# Minibinder design against transcription elongation factor GreA

The target was transcription elongation factor GreA from Clostridia.

Target sequence: MAKKAYELTYSGLNELHAELEERKTKIAAEIAERLKQAREFGDISENSEFEEATQAKVDNEIRIHEIETILKNATVIEEKRVSKTRVSLGGQVSLRDEETGEEETYLIVGIQEEDIFNGKLSNESPVGSTLIGKQKGQVVEVKTPSGMLKYKIMDISLPKGVHNNDN

Starting binder sequence: MSPEERRRRMRRILRAIERLVEEIERLPETEEERREAREAERLRRKGEAVLAFSGGVLAKDLEDLRRAFYEVRRILRRFRRRRR

The predicted pose of the binder on its target:
């Protein structure tokens, strides 16, 4: 509500504008064609392609509205100096899944820039907020439908796309 | 939709992905099928990360999980067609 600022970097702003344009033009047209083909060839009631296309349309419209709201209320900020020793907004963290041993690296971003599939984790999510201020070697626990997951912080670094603010 | 309701829907989708991946993992017979099964497991793990790390605030997170489910379901359909 009033406490949440829609703070974006110029890079984040540009990415949202590009996504909005793509969703309003290219993606909307692709979904419309999928729906047309599903109606023309098959019975609407029977096929998963119609189900998927209908859901994709709803999801696209919801996301378009979401992006428009973000952009309407956004404040552009400059990137801040990031810590190399504690997890912080704008920093990068490597997490090891303690059950599988697999490691993933995430850039810590504001909630509006979250893109977990592409390695961007919000500092405002329940897990992300727990990570803020933590150091290498600490473990966080997350409850999932498949059980409790444990992630160990393996490294904290500066991302390649962020200017070195040291000195 | 509230963040809690969105997370609840995301949990249901992840469980569906898990069931499909379990079925996929019992089927591979060729190297291409093993690659597809690894992709399905990769999608399950990405979906697990989304559920684990998402606050449920963004509709995009639910969309990403749904797309992951559809892709895993397509992989399973390809396996089933080949078994016929």
């Amino acid at each position: 509500m009033a406490k949440k600022a829609y703070e974006l970097t110029y890079s984040g702003l540009n990415e949202l504008h590009a996504e909005l344009e793509e969703r309003k033009t290219k993606i909307a047209a692709e979904i419309a064609e999928r729906l047309k083909q599903a109606r023309e060839f098959g019975d609407i009631s029977e096929n998963s392609e119609f189900e998927e296309a209908t859901q994709a349309k709803v999801d696209n419209e919801i996301r378009i509205h979401e992006i428009e709201t973000i952009l309407k209320n956004a404040t552009v900020i400059e990137e801040k100096r990031v810590s190399k020793t504690r997890v912080s907004l704008g920093g990068q963290v490597s997490l090891r899944d303690e059950e599988t041993g697999e490691e993933e690296t995430y850039l810590i971003v504001g909630i509006q820039e979250e893109d977990i599939f592409n390695g961007k984790l919000s500092n405002e999510s329940p897990v992300g907020s727990t990570l803020i201020g933590k150091q290498k070697g600490q473990v966080v626990e997350v409850k999932t439908p498949s059980g409790m997951l444990k992630y160990k912080i393996m490294d904290i670094s500066l991302p390649k796309g962020v200017h070195n603010n040291d000195n | 939709m509230s963040p809690e309701e969105r997370r609840r829907r995301m949990r249901r989708i992840l469980r569906a992905i898990e069931r499909l991946v379990e079925e996929i993992e019992r089927l591979p017979e060729t190297e291409e099928e093993r690659r597809e099964a690894r992709e399905a497991e990769r999608l399950r793990r990405k979906g697990e990360a989304v559920l684990a790390f998402s606050g449920g605030v963004l509709a995009k997170d639910l969309e990403d999980l749904r797309r992951a489910f559809y892709e895993v379901r397509r992989i399973l359909r390809r396996f089933r067609r080949r078994r016929r």

Every structure and binding verdict here was a prediction from a modeled interface, not a measurement.

1. L58F, R66Q and R73N were together predicted to be very harmful. In the starting design, binder L58 had rested against target E66, while binder R66 formed a salt bridge with target D59 and binder R73 with target E51 and E52. The mutant could not be placed reliably. Removing positive charges opposite an acidic helix was a plausible cause, although the bulkier loop residue may have contributed.

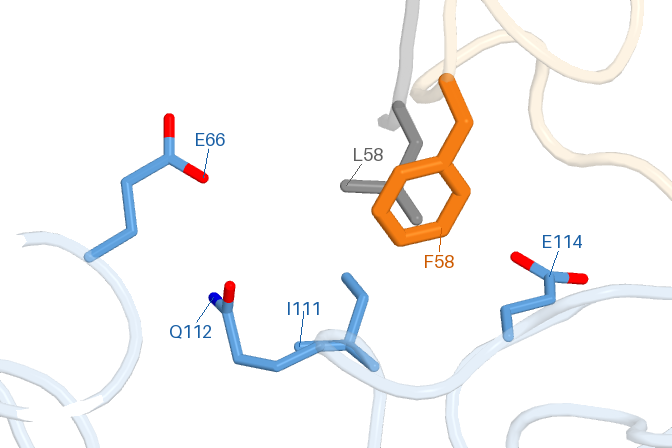
L58F near target E66, I111, Q112 and E114, with the old side chain gray, the new one orange and target residues blue. These views use one predicted model apiece and draw its polar contacts as dashes; the text follows the consensus of the predictions, so the two can differ.

2. With F53N and Y70F, the mutant was expected to be a much weaker binder than the starting design. Binder F53 had nestled among target Y106, I116, L121, V127 and Y151, and binder Y70 had lain against target E52. One position lost an aromatic ring and the other a hydroxyl, but no dependable pose emerged, and their effects could not be separated.

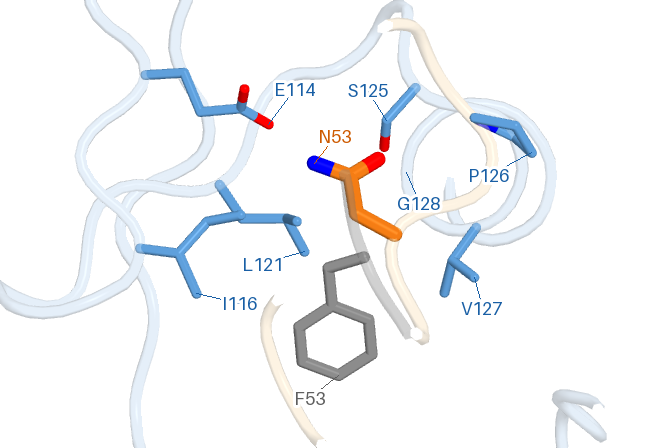
F53N laid onto the earlier design's pose, near target I116, L121 and V127.

3. G56I with R66H was predicted to be helpful, and this mutant became the current lead. In the binder's loop, G56 had lacked a lasting partner, whereas I56 made a hydrophobic contact with target I111. On the binder's third helix, H66 replaced the salt bridge to target D59 with a hydrogen bond and stayed against target Q55. Either substitution could have supplied the gain.

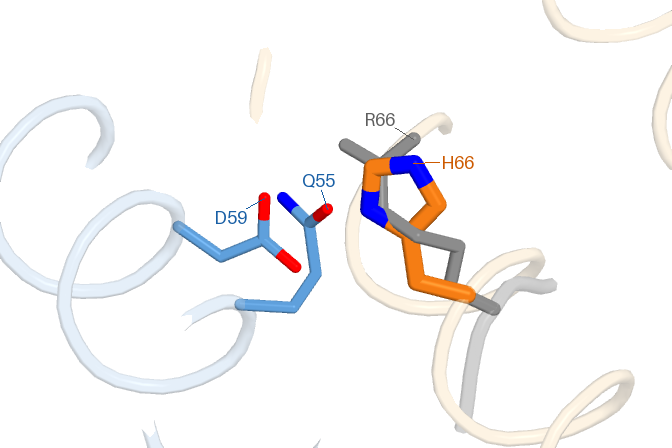
R66H beside target Q55 and D59.

4. The pair S54A and K60R was predicted to be harmful. Binder loop position 54 only grazed the target with either side chain. Binder K60 had formed a salt bridge with target D115; R60 paired with target E19 instead and lay near the positive target residues R23 and R63. Charge repulsion may have mattered, as may the lost contact between binder L58 and target E66.

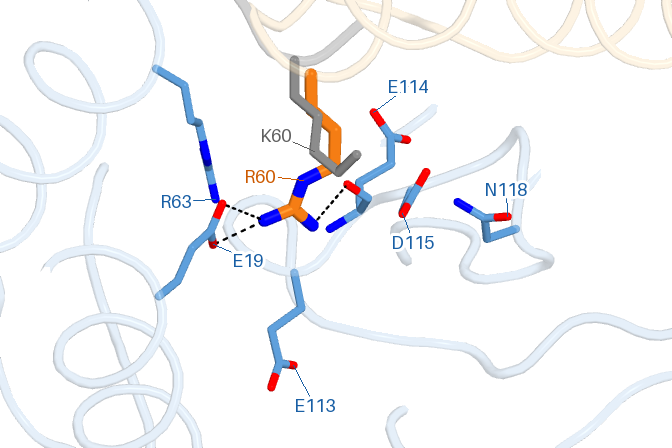
K60R among target E19, R63, E114 and D115.

5. A far weaker binder was expected from E63P and R77N. Binder P63 still touched target D59 but lacked the glutamate's salt bridge to target R23, which paired with binder D64 instead. Proline also lacks a backbone amide hydrogen and may have distorted the third helix. Binder position 77 made little contact before or after, so proline was the likelier cause.

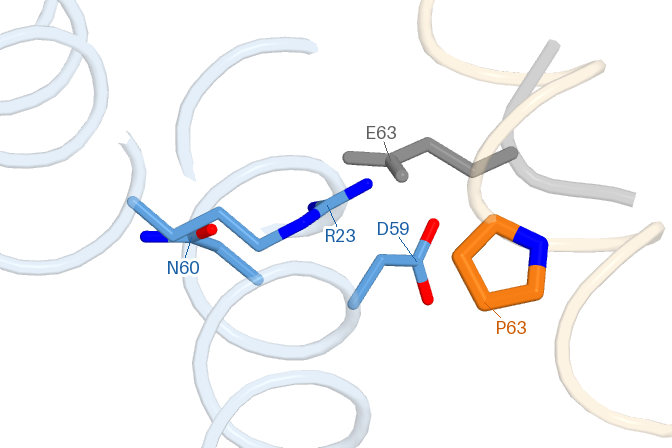
E63P beside target R23, D59 and N60.

6. Combining F53N with K60R was predicted to be very harmful to the current lead. The substitutions removed the binder's ring from the hydrophobic patch around target L121 and V127 and replaced the lysine paired with target D115. The modeled complex was too uncertain to show what either new side chain did.

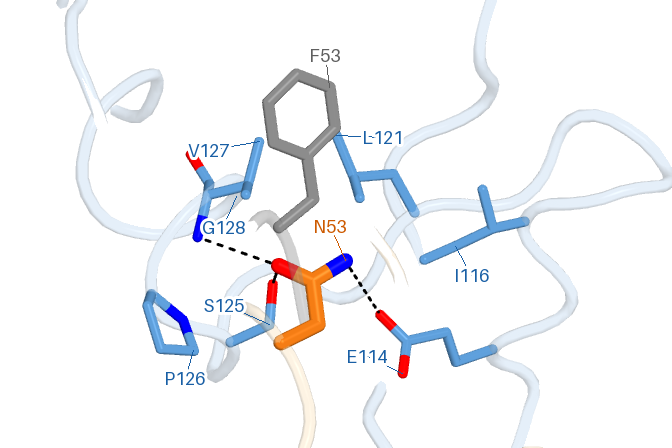
F53N near target I116, L121, S125 and V127.

7. The A49G and E63R mutant was expected to bind much more weakly. Binder A49, on the second helix, had only brushed target I116, while binder E63 had paired with target R23. No credible pose was found. Reversing the charge could have set two arginines against each other, and glycine could have loosened the helix.

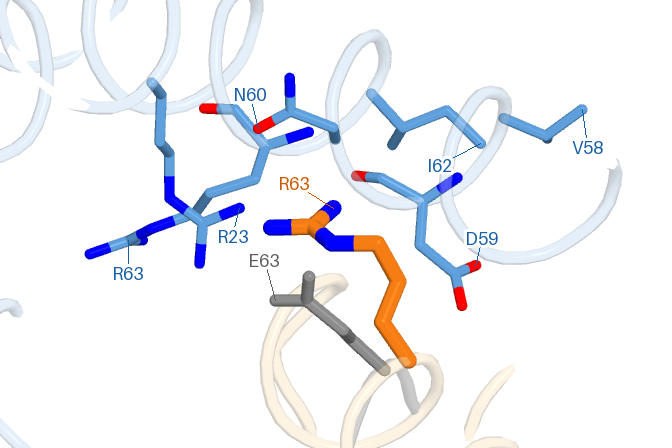
E63R laid onto the earlier design's pose, near target R23, D59 and R63.

8. G47E, Y70H and R73N were predicted to be strongly harmful as a set. Binder G47 had sat at the edge of target F117, binder Y70 against target E52 and Q55, and binder R73 in a salt bridge with target E51. The mutant's placement was uncertain, but adding an acid while removing an arginine probably suited this acidic surface poorly.

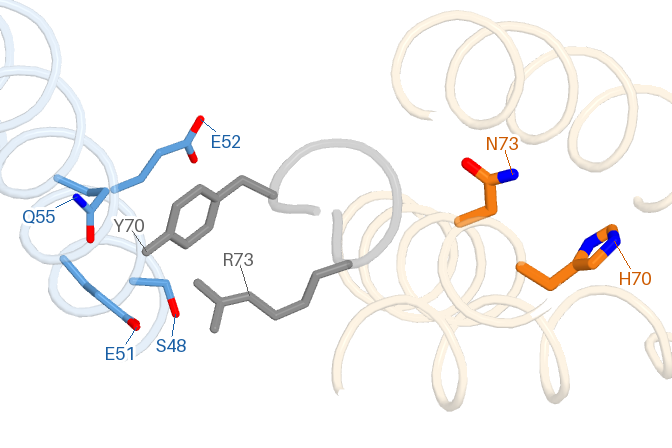
Y70H and R73N laid onto the earlier design's pose, by target S48, E51, E52 and Q55.

9. R45N and R73K were predicted to be harmless but brought no gain, so neither was kept. Binder N45 made a hydrogen bond to target E102, which the arginine had leaned on. Binder K73 stayed positive but scarcely reached target E51. That salt bridge therefore seemed dispensable here, unless the new hydrogen bond offset its loss.

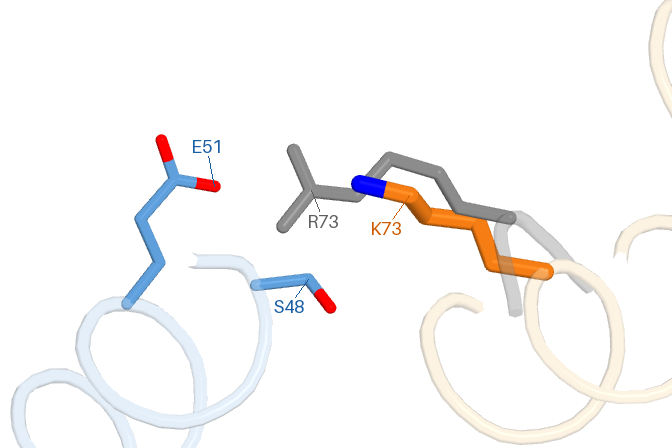
R73K beside target S48 and E51.

10. The mutant carrying G47S, D64S and Y70F was expected to be a stronger binder and became the current lead. Binder S64 stayed against target F117 while removing a negative charge close to target D115. Binder F70 retained the tyrosine's contacts with target E52 and Q55 and added target E51, whereas binder position 47 remained marginal. Reduced repulsion and better ring packing were both plausible reasons, though neither was isolated.

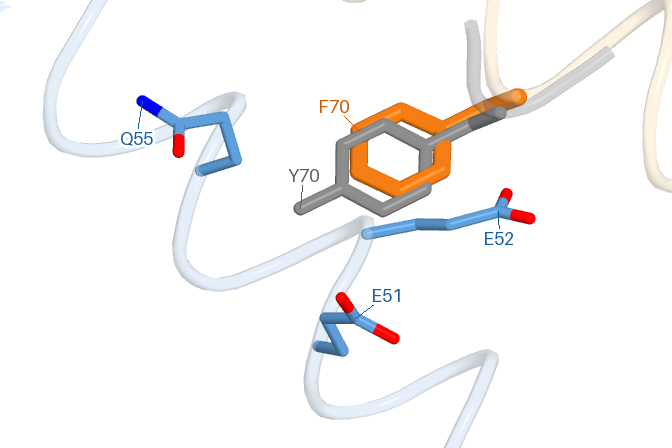
Y70F beside target E51, E52 and Q55.

11. F53G and H66R were predicted to do substantial harm. Binder G53 gave up all the ring's hydrophobic contacts and formed a backbone hydrogen bond with target K143. Binder R66 recovered its salt bridge to target D59, but the binder shifted and its I56 left target I111. Having no side chain at position 53 may have allowed that movement.

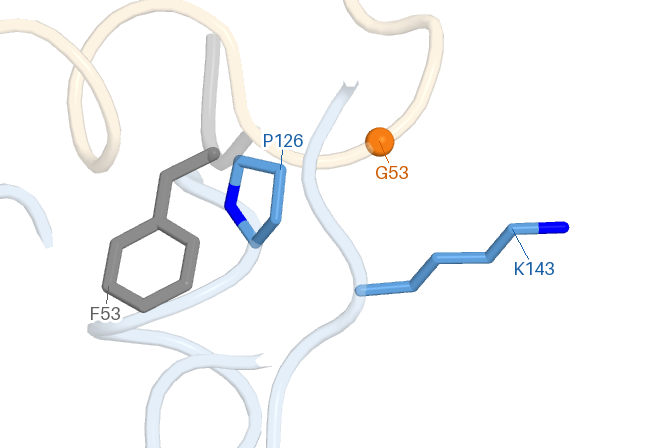
F53G near target P126 and K143, with the old binder laid onto the new pose.

12. A weaker binder was expected from F53K with F70I. Binder K53 kept part of the hydrophobic packing, while its amine formed a salt bridge with target E104 and hydrogen bonds with target Y106 and Y151. Binder I70, however, kept none of the ring's contacts. The pose moved, separating binder I56 from target I111 and binder L58 from target E66. These losses apparently outweighed the new polar bonds.

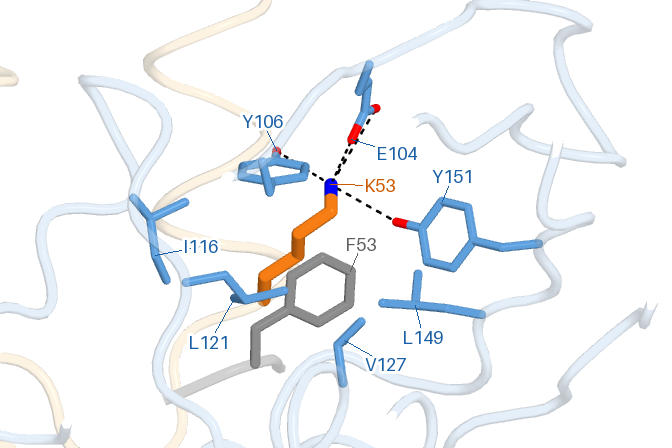
F53K among target E104, Y106, I116, V127 and Y151.

13. F53N and K60R, now made on the lead from mutant 10, were predicted to be helpful, and this mutant became the current lead. Binder N53 still touched target L121 and V127 and formed a hydrogen bond to the latter's backbone. Binder R60 bridged both target E19 and D115 and bonded to the backbone of target E114. The same pair had fared very badly in mutant 6, so its value depended on the intervening G47S, D64S and Y70F. Removing binder D64, a helical turn away, may have freed the arginine to engage the target's acids, but the contacts did not establish this.

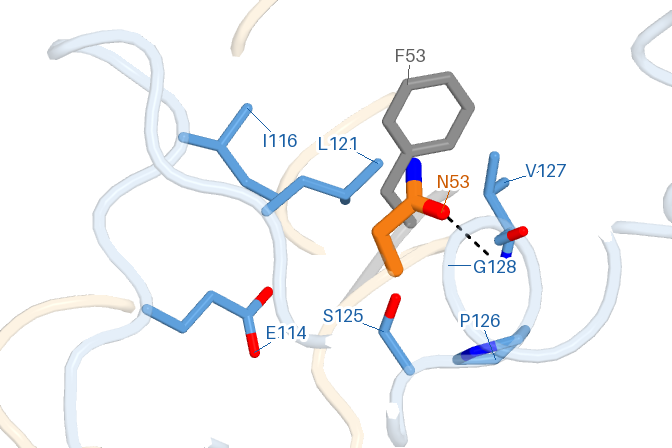
F53N near target L121, P126, V127 and G128.

14. Together, I56L, S64W and F70N were predicted to be severely harmful. Binder I56 had contacted target I111, binder S64 had adjoined target F117, and binder F70 had covered target E51, E52 and Q55. No reliable complex resulted. Tryptophan may have crowded a site that accommodated serine, and asparagine offered much less packing surface than the ring.

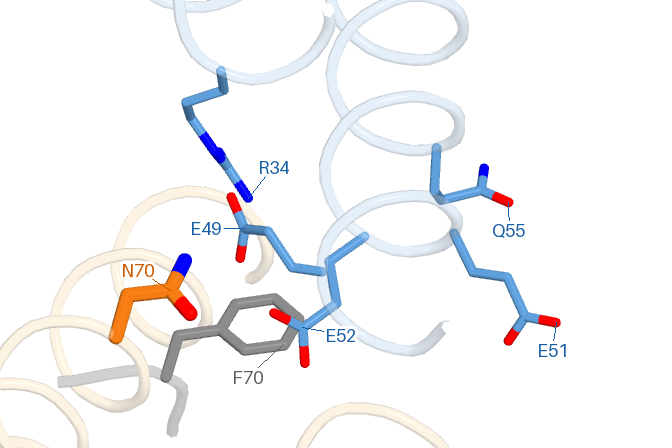
F70N near target E51, E52 and Q55.

15. With A52E and S54A, much weaker binding was expected. Binder A52, near the end of the second helix, had sat against target T144, and binder S54 had only skimmed target E114. The mutant had no well-defined placement. A larger, charged residue may have fitted poorly at position 52, although S54A had also been part of the setback in mutant 4.

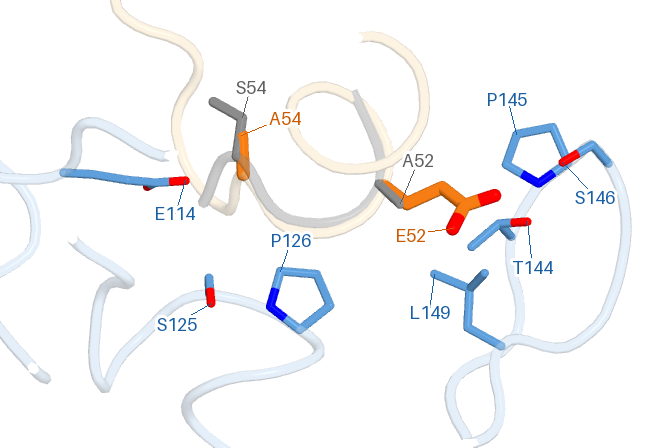
A52E and S54A laid onto the earlier design's pose, near target E114, P126 and T144.

16. L58D plus R74M was predicted to be highly harmful. Binder L58 had lain against target E66 and Q112, and binder R74 had formed a salt bridge with target E52. The new contacts could not be modeled with confidence, but both substitutions made the binder more negative opposite target glutamates, which probably worked against it.

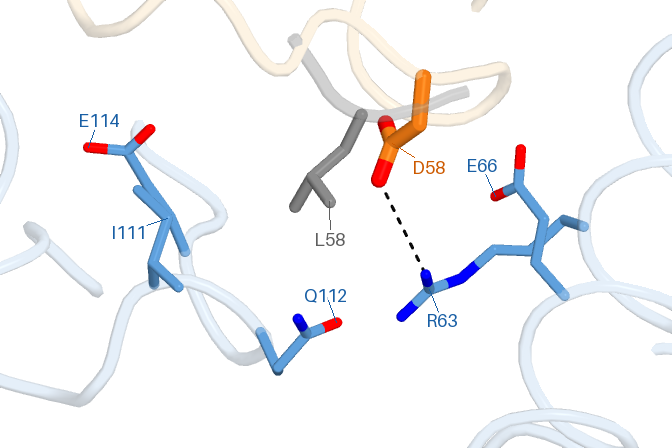
L58D near target E66, I111, Q112 and E114.

17. F70N and R73M were expected to give a far weaker binder. Both original binder residues had engaged target E51, the ring through packing and the arginine through charge, and the mutant found no convincing pose. Since mutant 9 had tolerated losing that salt bridge, the missing ring or the loss of positive charge altogether seemed the likelier explanation.

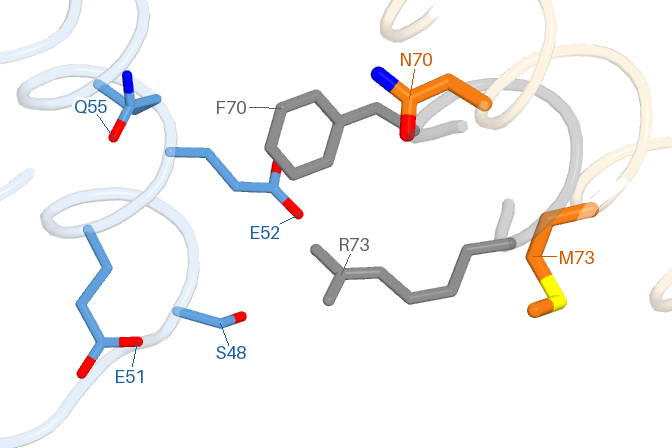
F70N and R73M beside target S48, E51, E52 and Q55.

18. The combination of A52K, R60H and R77N was predicted to be very harmful. Binder A52 had touched target T144, binder R60 had linked target E19 and D115, and binder R77 had formed a hydrogen bond with target S48. Histidine, shorter and mostly neutral, was unlikely to preserve both salt bridges, but with three substitutions and no trustworthy pose the cause remained open.

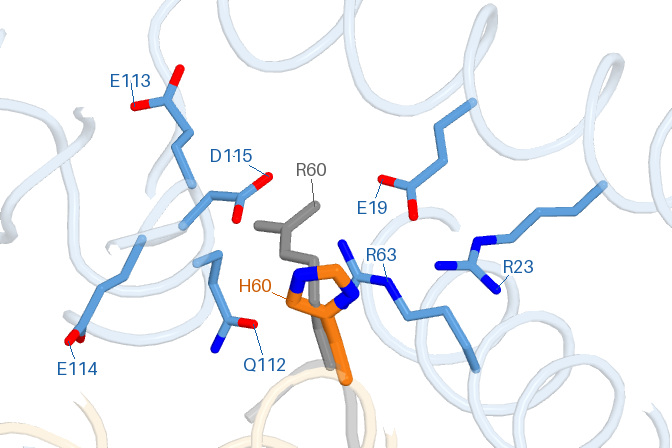
R60H laid onto the earlier design's pose, among target E19, R63, E114 and D115.

The best design was mutant 13, which carried G47S, F53N, G56I, K60R, D64S, R66H and Y70F. Its interface was modeled with confidence, and it was expected to be a far stronger binder than the starting design.

Final binder sequence: MSPEERRRRMRRILRAIERLVEEIERLPETEEERREAREAERLRRKSEAVLANSGIVLARDLESLHRAFFEVRRILRRFRRRRR

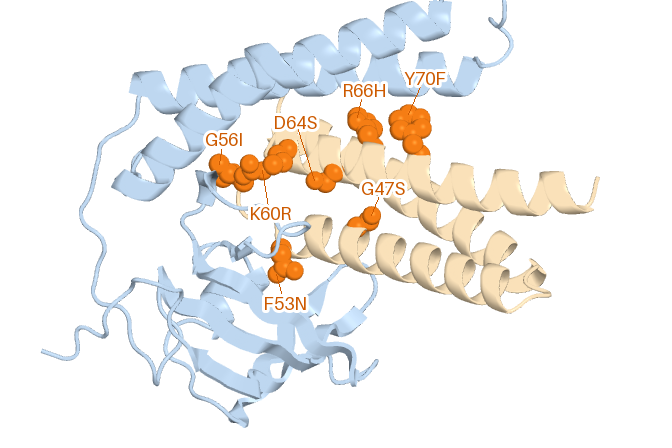
The whole final complex, with the target pale blue, the binder pale orange and side chains that differ from the start as orange spheres.

The predictions favored a third helix matched to the target's charges: binder R60 between target E19 and D115, binder E63 opposite target R23, and a small neutral residue at binder position 64 against target F117. Farther along, they favored binder H66 at target D59, a phenyl ring at binder position 70 across target E51, E52 and Q55, and positive side chains at binder positions 73 and 74 facing those glutamates.

In the second helix and loop, the favored design placed binder V50 on target I116 and F117, a small binder A52 on target T144, and aliphatic binder residues 56 and 58 by target I111 and Q112. Binder position 53 did best reaching target L121 and V127, with phenylalanine or, only alongside the other retained substitutions, asparagine.

The predictions disfavored mutants with added acids, neutral replacements for arginines 73 or 74, glycine at 53, proline or arginine at 63, tryptophan at 64, or no ring at 70 of the binder. Because every mutant combined substitutions, these preferences were inferences, and a pair rejected on one lead could be favored on another.